Shaping a nanobody against a HicB antitoxin

The surface this nanobody covers is a patch where a beta strand runs beside a helix. The strand offers backbone groups for hydrogen bonding, and the helix presents a stretch of hydrophobic side chains with a glutamate among them. The target is a HicB family antitoxin from a type II toxin-antitoxin system of Actinomycetes. Every structure and every effect on binding described here comes from computation, not from an experiment.

Target sequence: MVVGRPTYTALASRDGRWWLIRVPGLGHNPEDGIYTQARKRADIEPMARELIALCLEVAMDSFDVQVELPGRS

Starting nanobody: QVQLVESGGGLVQAGGSLRLSCAASRRIFRSWTIAWFRQAPGKEREFVAKITWLNGRTTYGDSVKGRFTISRDNAEYLVYLQMDSLKPEDTAVYYCAASDVYLRESDEGFFDYWGQGTQVTVSS

Folding the sequences together gives this model.
Amino acid sequence: MVVGRPTYTALASRDGRWWLIRVPGLGHNPEDGIYTQARKRADIEPMARELIALCLEVAMDSFDVQVELPGRS
Amino acid sequence: QVQLVESGGGLVQAGGSLRLSCAASRRIFRSWTIAWFRQAPGKEREFVAKITWLNGRTTYGDSVKGRFTISRDNAEYLVYLQMDSLKPEDTAVYYCAASDVYLRESDEGFFDYWGQGTQVTVSS
């Protein structure tokens, strides 16, 4: 039996000088998700990865992260 | 917006113990990061301890590691700092601080919410 690597979505939006990062479906209340922030766009994936690893207590390299920037509304 | 109020400060003899409390004006949940900082007269504000609400993970400053314990209540309104084996150099104003996200960093500039502080004085 082969189990593939999980992939988690990190939703990033700019508000002021920070990128707010939300990973839905995780945490005590999965509908709320878990949150962190990054100063630069390049830091979004690393911060999301750290947040997910902390939440799930897994190795940083055991999963994939897909960063998504919600469209303008 | 959240308001933070520290309590439990006072005068204690060296070797003694004290427990500080930080009360939040509303329930703290999700990925909040809560920390204690302290500032002695004439010194820069120093990181003491933080707790990540998400999973209860804690981090301590080197000068308090092994002596202080940060914890939280089940109702999600209170954060505690248990201070054991107190030394005169622990004398400071202790501040509760918070951010509404997970923070990797412990630098004070990353925390948006601050209490007014509570004085702890450790006599020899």

Residues are numbered sequentially along each chain, without an antibody numbering scheme. All three binding loops of the nanobody touch the target. In CDR1, R30 forms a salt bridge with target D32, and S31 hydrogen bonds to the backbone of target Y35. In CDR2, L54, N55 and R57 gather around the target's L54 and C55 on the helix. In CDR3, V101 through R104 span the strand and the helix, while F110 rests against target W18. Each trial mutates the best design so far, called the reference, beginning with this one.

Trial 1 makes L103->Y in CDR3, and predicted binding is sharply reduced. The leucine lies against target Q37, whereas the tyrosine variant cannot be placed on the target with confidence. A longer, rigid ring may fit poorly there, though there are no reliable new contacts to confirm it.

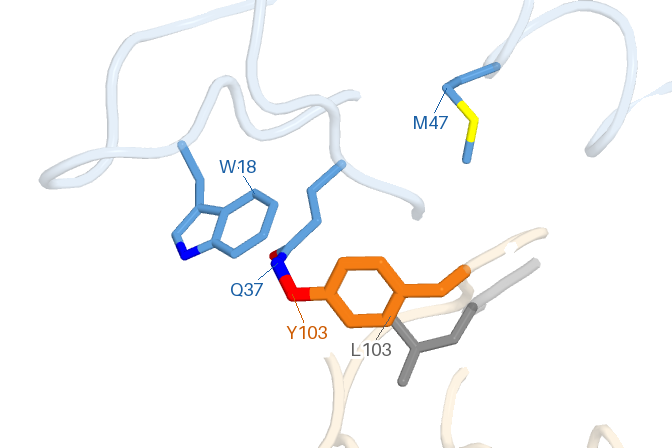
L103->Y near target W18, Q37 and M47, with the old side chain in gray, the new one in orange and target residues in blue. Here and below, any dashes link polar atoms that lie close in one sampled model; the description keeps to bonds found in a majority of the models.

Trial 2 combines F29->W with Y102->M and scores far below the reference. F29 only grazes target D32, but Y102 is deeply involved. Its backbone hydrogen bonds to target Y35 and T36, its ring lies against T36, M47, E50, L51 and L54, and its hydroxyl bonds to E50. Methionine has neither ring nor hydroxyl, which makes it the likelier culprit, but the mutations come together and yield no dependable model of the complex.

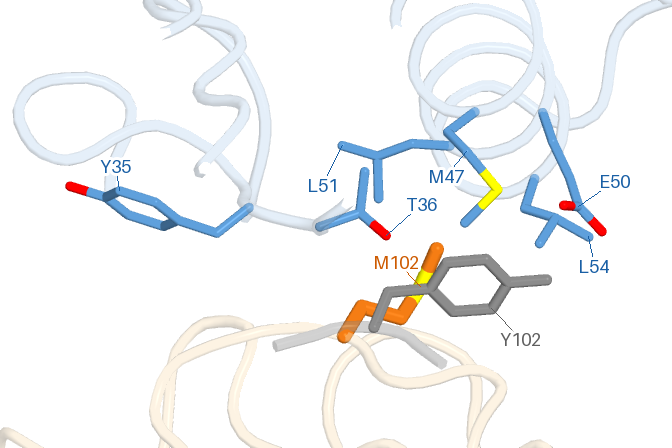
Y102->M among target Y35, T36, M47, E50, L51 and L54.

In trial 3, S31->M and L54->M together are predicted to impair binding severely. In the reference, S31 bonds to the strand backbone at target Y35, and the nanobody's L54 touches target I34 and C55. Methionine removes the serine hydroxyl and replaces the branched leucine with a more flexible chain. Either could matter, and the variant's position on the target is uncertain.

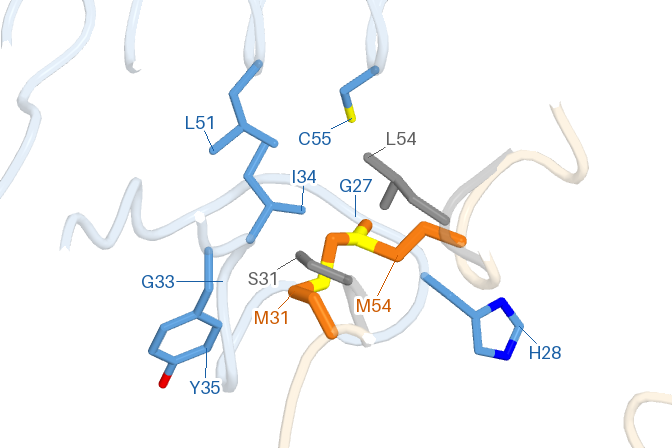
S31->M and L54->M overlaid on the reference pose, near target I34, Y35, L51 and C55.

Trial 4 pairs L54->M with V101->H, and predicted affinity decreases steeply. V101 lies along the strand at target Y35, T36 and Q37, and no convincing arrangement emerges for the variant. This trial and the previous one share L54->M, which casts suspicion on it without separating it from its partners.

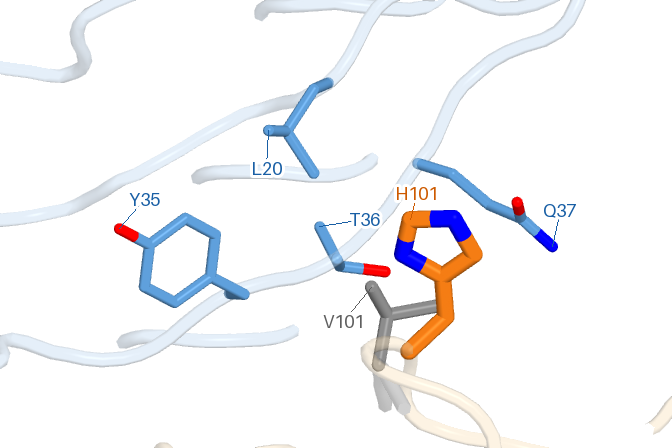
V101->H beside target L20, Y35, T36 and Q37.

Trial 5 changes neighbors in CDR1, R30->H and S31->I. Predicted binding is greatly reduced. Histidine is shorter than arginine and mostly neutral, so it is a poor substitute in the salt bridge to target D32, and isoleucine has no hydroxyl to offer the backbone of target Y35. Both explanations are inferences, since the new contacts cannot be assigned.

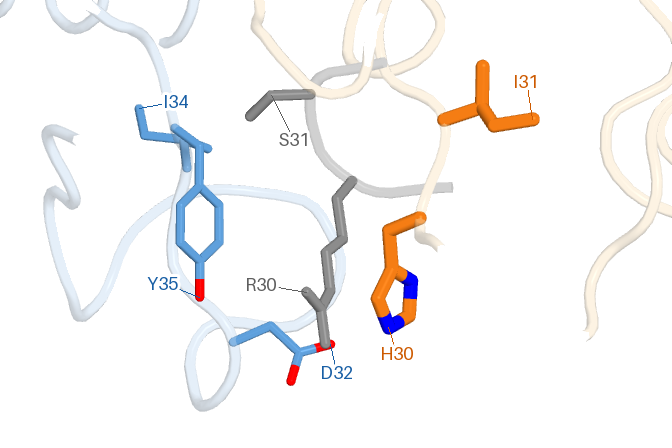
R30->H and S31->I overlaid on the reference pose, with target D32, I34 and Y35.

Trial 6 introduces R57->S and G109->E, and predicted binding is improved. Position 57 gives up its contact with target L54, while position 109, previously without a stable partner, forms salt bridges with target R17 and R39. CDR2 also adjusts: the nanobody's L54 now touches the target's L54, and N55 loses its hydrogen bond to that residue's backbone. The new charge pairing is a plausible source of the gain, although neither mutation is tested alone. Both carry forward into the new reference.

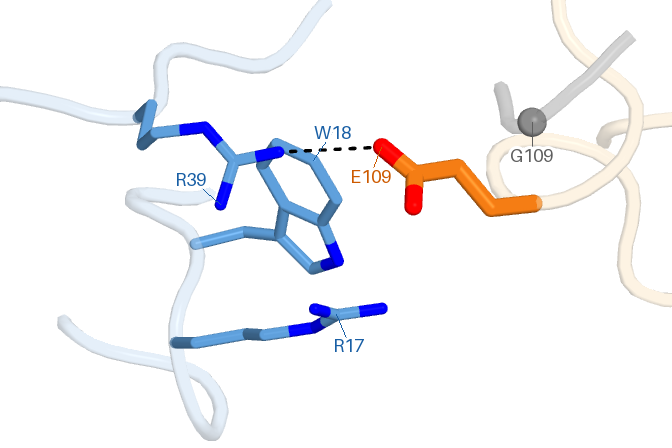
G109->E with target R17, W18 and R39.

With Y102->P and R104->S, trial 7 scores far below this reference. Proline lacks both the aromatic ring and the backbone NH, so it could disturb the pairing with target Y35 as well as the packing on the helix. Serine cannot reproduce the salt bridge from R104 to target E50 and is probably too short to reach M47. The variant has no trustworthy bound structure.

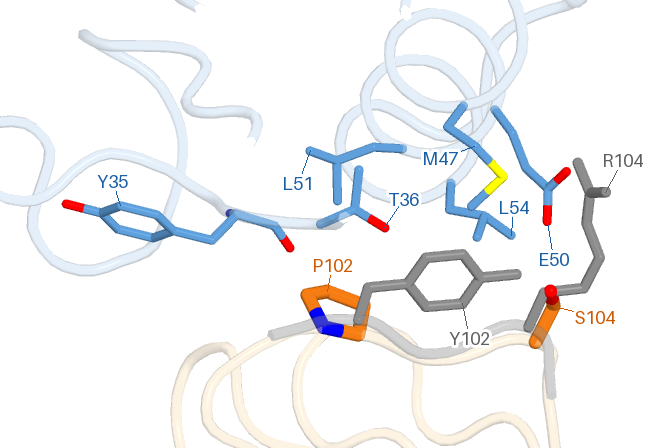
Y102->P and R104->S overlaid on the reference pose, with target Y35, T36, M47, E50, L51 and L54.

Trial 8 tries V101->I and F110->I, and predicted affinity decreases greatly. Both positions stay hydrophobic, but their shapes change. Isoleucine adds bulk where valine meets the target strand, and it removes the flat ring that F110 sets against target W18. With the complex no longer modelled reliably, the cost cannot be traced to either one.

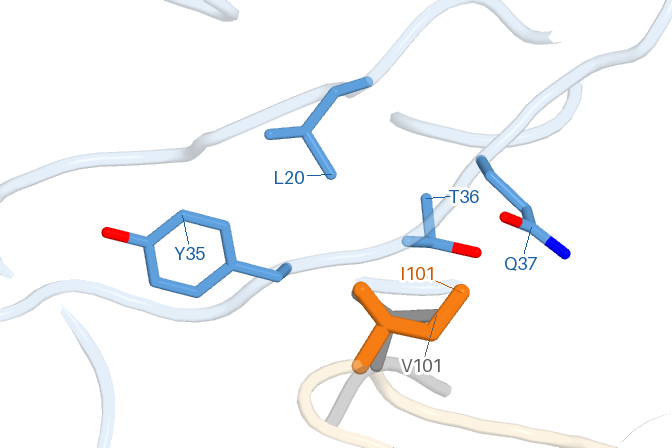
V101->I next to target L20, Y35, T36 and Q37.

The mutations of trial 9, F29->I and R104->G, are predicted to impair binding heavily. F29 has little contact to lose, whereas R104 lies against target M47 and pairs with the charge of E50. Glycine deletes that side chain and may loosen CDR3. The variant's placement is unclear, so the case for R104 is suggestive, as it is in trial 7.

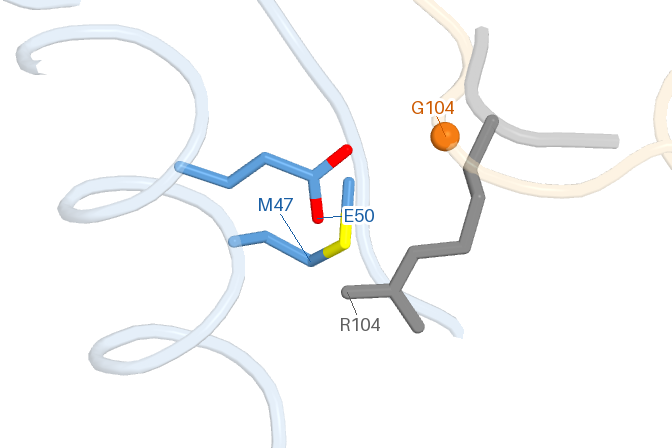
R104->G beside target M47 and E50.

Trial 10 makes Y102->R alone, and predicted binding is strongly reduced. Arginine might seem a natural partner for target E50, but the tyrosine also covers the hydrophobic M47, L51 and L54 around it. No credible complex results, which suggests that a positive charge cannot stand in for the fit of the ring.

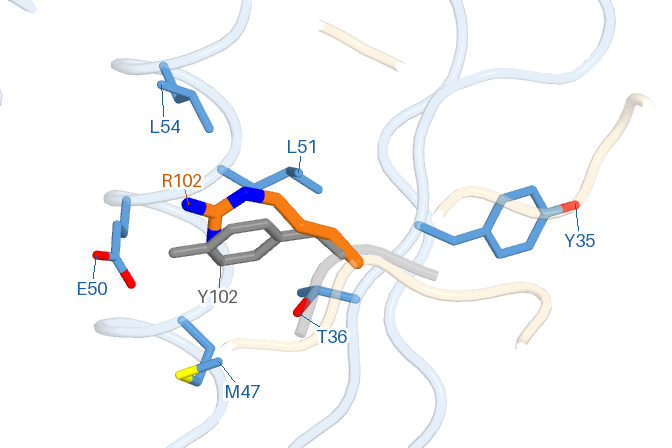
Y102->R among target Y35, T36, M47, E50, L51 and L54.

Trial 11, R30->Y with Y102->Q, lands far below the reference in score. In the current reference, R30 no longer holds a stable contact with the target, so the evident loss is at position 102. Glutamine can form hydrogen bonds but offers the helix little hydrophobic surface. That reading is tentative, given the paired mutations and an unresolved binding mode.

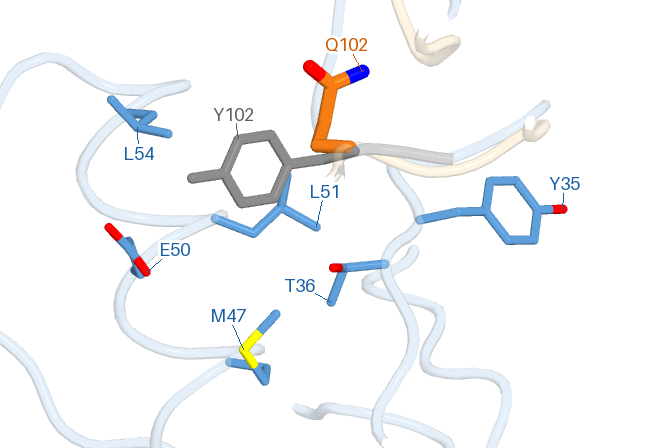
Y102->Q with target Y35, T36, M47, E50, L51 and L54.

Trial 12 makes R30->S, and predicted affinity increases. Where the arginine has no lasting partner, serine hydrogen bonds to both the backbone and the side chain of H28, in a target loop. The backbone of the nanobody's L54 also gains a bond to H28. A short polar side chain seems to suit this loop better than a long, mobile one. S30 joins the reference.

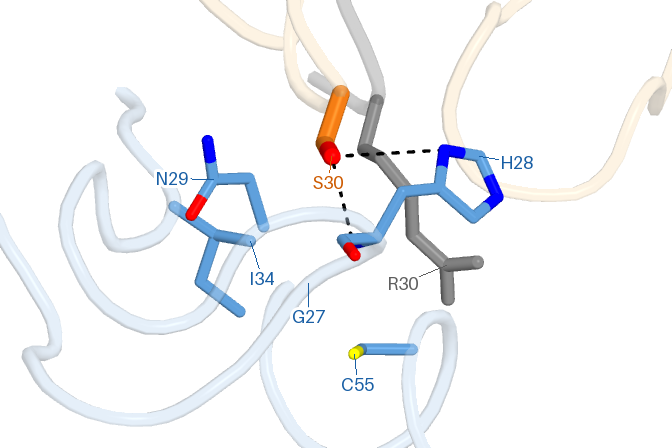
R30->S near target G27, H28, N29, I34 and C55.

In trial 13, F29->S and V101->R are predicted to improve binding. S29 settles against target Y35, replacing the phenylalanine's glancing contact with D32. R101 keeps the valine's contacts with target Y35, T36 and Q37, reaches L20 as well, and hydrogen bonds to Q37. Arginine's long stem can apparently lie along the strand while its tip finds a polar partner.

Elsewhere, S30 now touches target G27, and the nanobody's E105 meets target W18 and bonds to Q37, although the bond from the nanobody's L54 to target H28 disappears. The gain belongs to the pair of mutations, and both enter the reference.

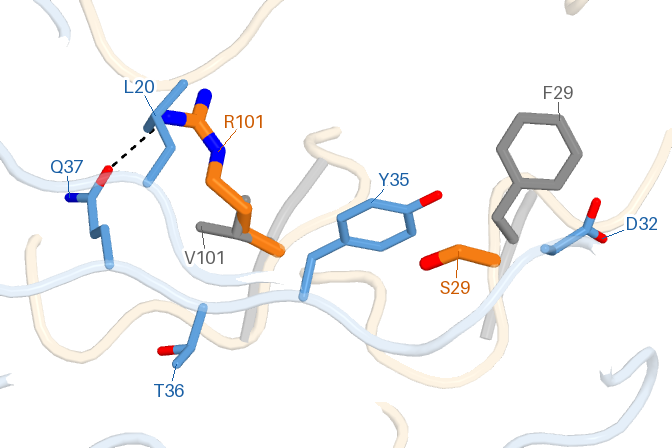
F29->S and V101->R with target L20, D32, Y35, T36 and Q37.

Trial 14 applies S30->N and R101->W, and predicted binding is reduced by a wide margin. Asparagine changes the reach of the side chain that bonds to the backbone of target H28. Tryptophan puts a broad, stiff ring where arginine extends along the strand to target Q37. Either might spoil the fit, but the modelled complex is too uncertain to tell.

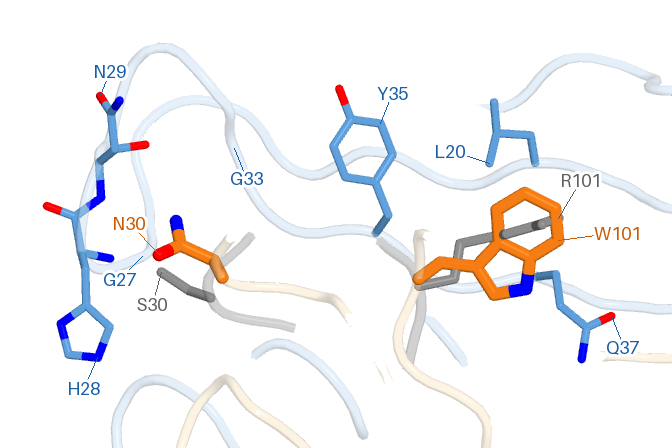
S30->N and R101->W near target L20, G27, H28, Y35 and Q37.

Trial 15 tests Y102->W alone and scores far below the reference. Tryptophan preserves the backbone bonds to target Y35 and T36 and touches the same helix residues, but the hydrogen bond to E50 is gone. S29, S30 and N55 also lose their packing against target Y35, G27 and L54, respectively. E109 picks up contact with target W18 and regains a salt bridge to R39 that has lapsed in the reference, without making up the difference. Aromatic character alone seems insufficient: the tyrosine's hydroxyl, its size or both probably matter.

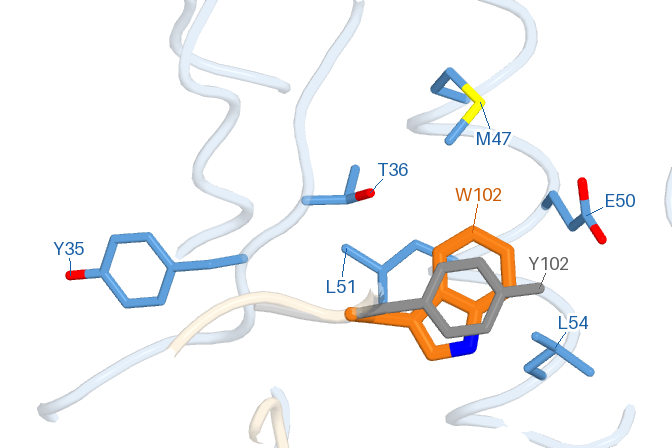
Y102->W among target Y35, T36, M47, E50, L51 and L54.

Trial 16 makes S30->Y, leaving predicted binding essentially unchanged. Tyrosine gives up the hydrogen bond to the backbone of target H28 and instead spreads across G27, H28, I34 and C55. The wider packing appears to offset the lost bond, so this site can accommodate a large side chain. The reference keeps serine.

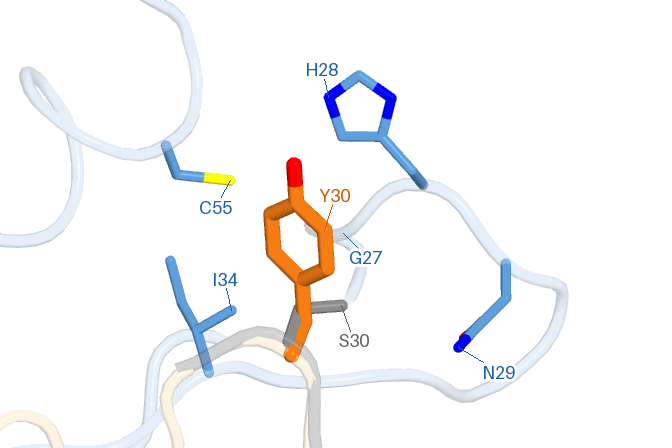
S30->Y beside target G27, H28, N29, I34 and C55.

Trial 17 joins S31->T to Y102->W, and predicted affinity decreases sharply. Threonine touches target I34 and Y35 but, despite its hydroxyl, does not make the serine's bond to the Y35 backbone. W102 again lacks the bond to target E50 and here also loses M47. S29, S30 and N55 shed the same packing as in trial 15, though S30 gains some against target H28. Because Y102->W is very costly by itself, the threonine's share is unknown.

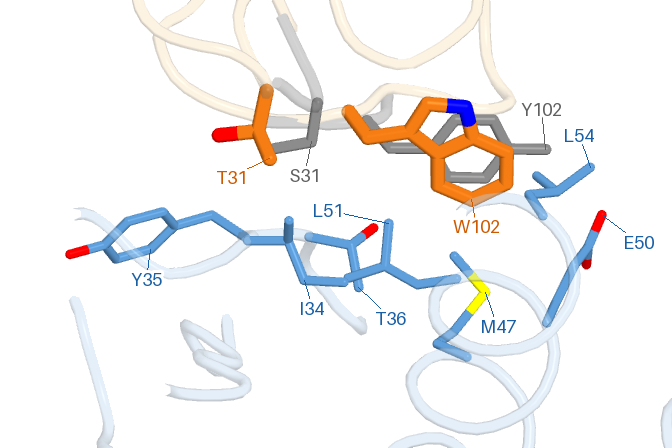
S31->T and Y102->W with target I34, Y35, T36, M47, E50, L51 and L54.

Trial 18 makes R27->H in CDR1 and scores about level with the reference. Both side chains rest against target H28, suggesting that this contact does not depend on arginine's charge or length. R27 stays.

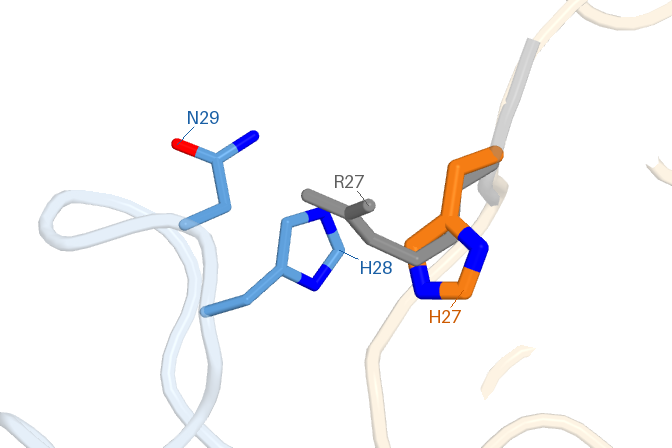
R27->H next to target H28 and N29.

The best design is therefore the one from trial 13, carrying F29->S, R30->S, R57->S, V101->R and G109->E. It scores far above the starting nanobody, and its interface is predicted with confidence.

Final nanobody: QVQLVESGGGLVQAGGSLRLSCAASRRISSSWTIAWFRQAPGKEREFVAKITWLNGSTTYGDSVKGRFTISRDNAEYLVYLQMDSLKPEDTAVYYCAASDRYLRESDEEFFDYWGQGTQVTVSS

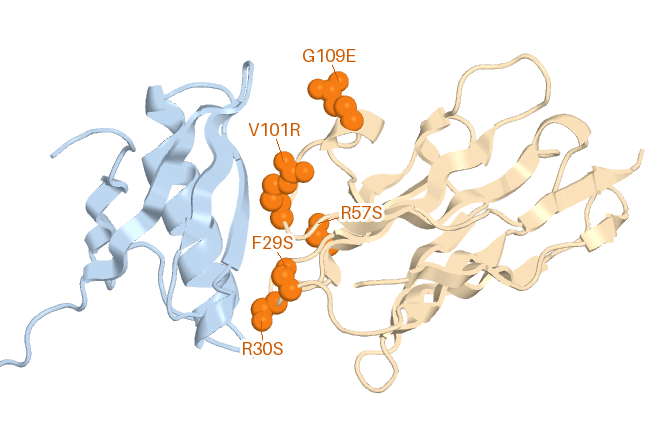
The whole final complex, with the target in pale blue, the nanobody in pale orange and the side chains that differ from the start as orange spheres.

The predictions favor a binder that ties the target's strand and helix together through CDR3. Tyrosine at position 102 is central, pairing its backbone with target Y35, laying its ring on M47, L51 and L54, and bonding to E50. Around it, the favored design has R101 stretched along the strand to target Q37, leucine at 103, R104 paired with target E50, and F110 against target W18. The evidence for positions 101, 104 and 110 comes only from paired mutations. The same holds for E109, whose salt bridges are absent from the final model.

In CDR1, the predictions favor a residue at position 30 that engages the target loop at G27 and H28, either by serine's hydrogen bonding or by tyrosine's packing. Serines at 29 and 31 sit against the strand in the best design, and position 27 accepts arginine or histidine. In CDR2, L54 and N55 cover the helix around target L54 and C55.

The clearest things to avoid are tyrosine at 103 and replacing Y102, even with another aromatic residue. Every variant that alters the nanobody's S31, L54, R104 or F110 also has much weaker predicted binding, so those residues are best kept, though none is tested on its own.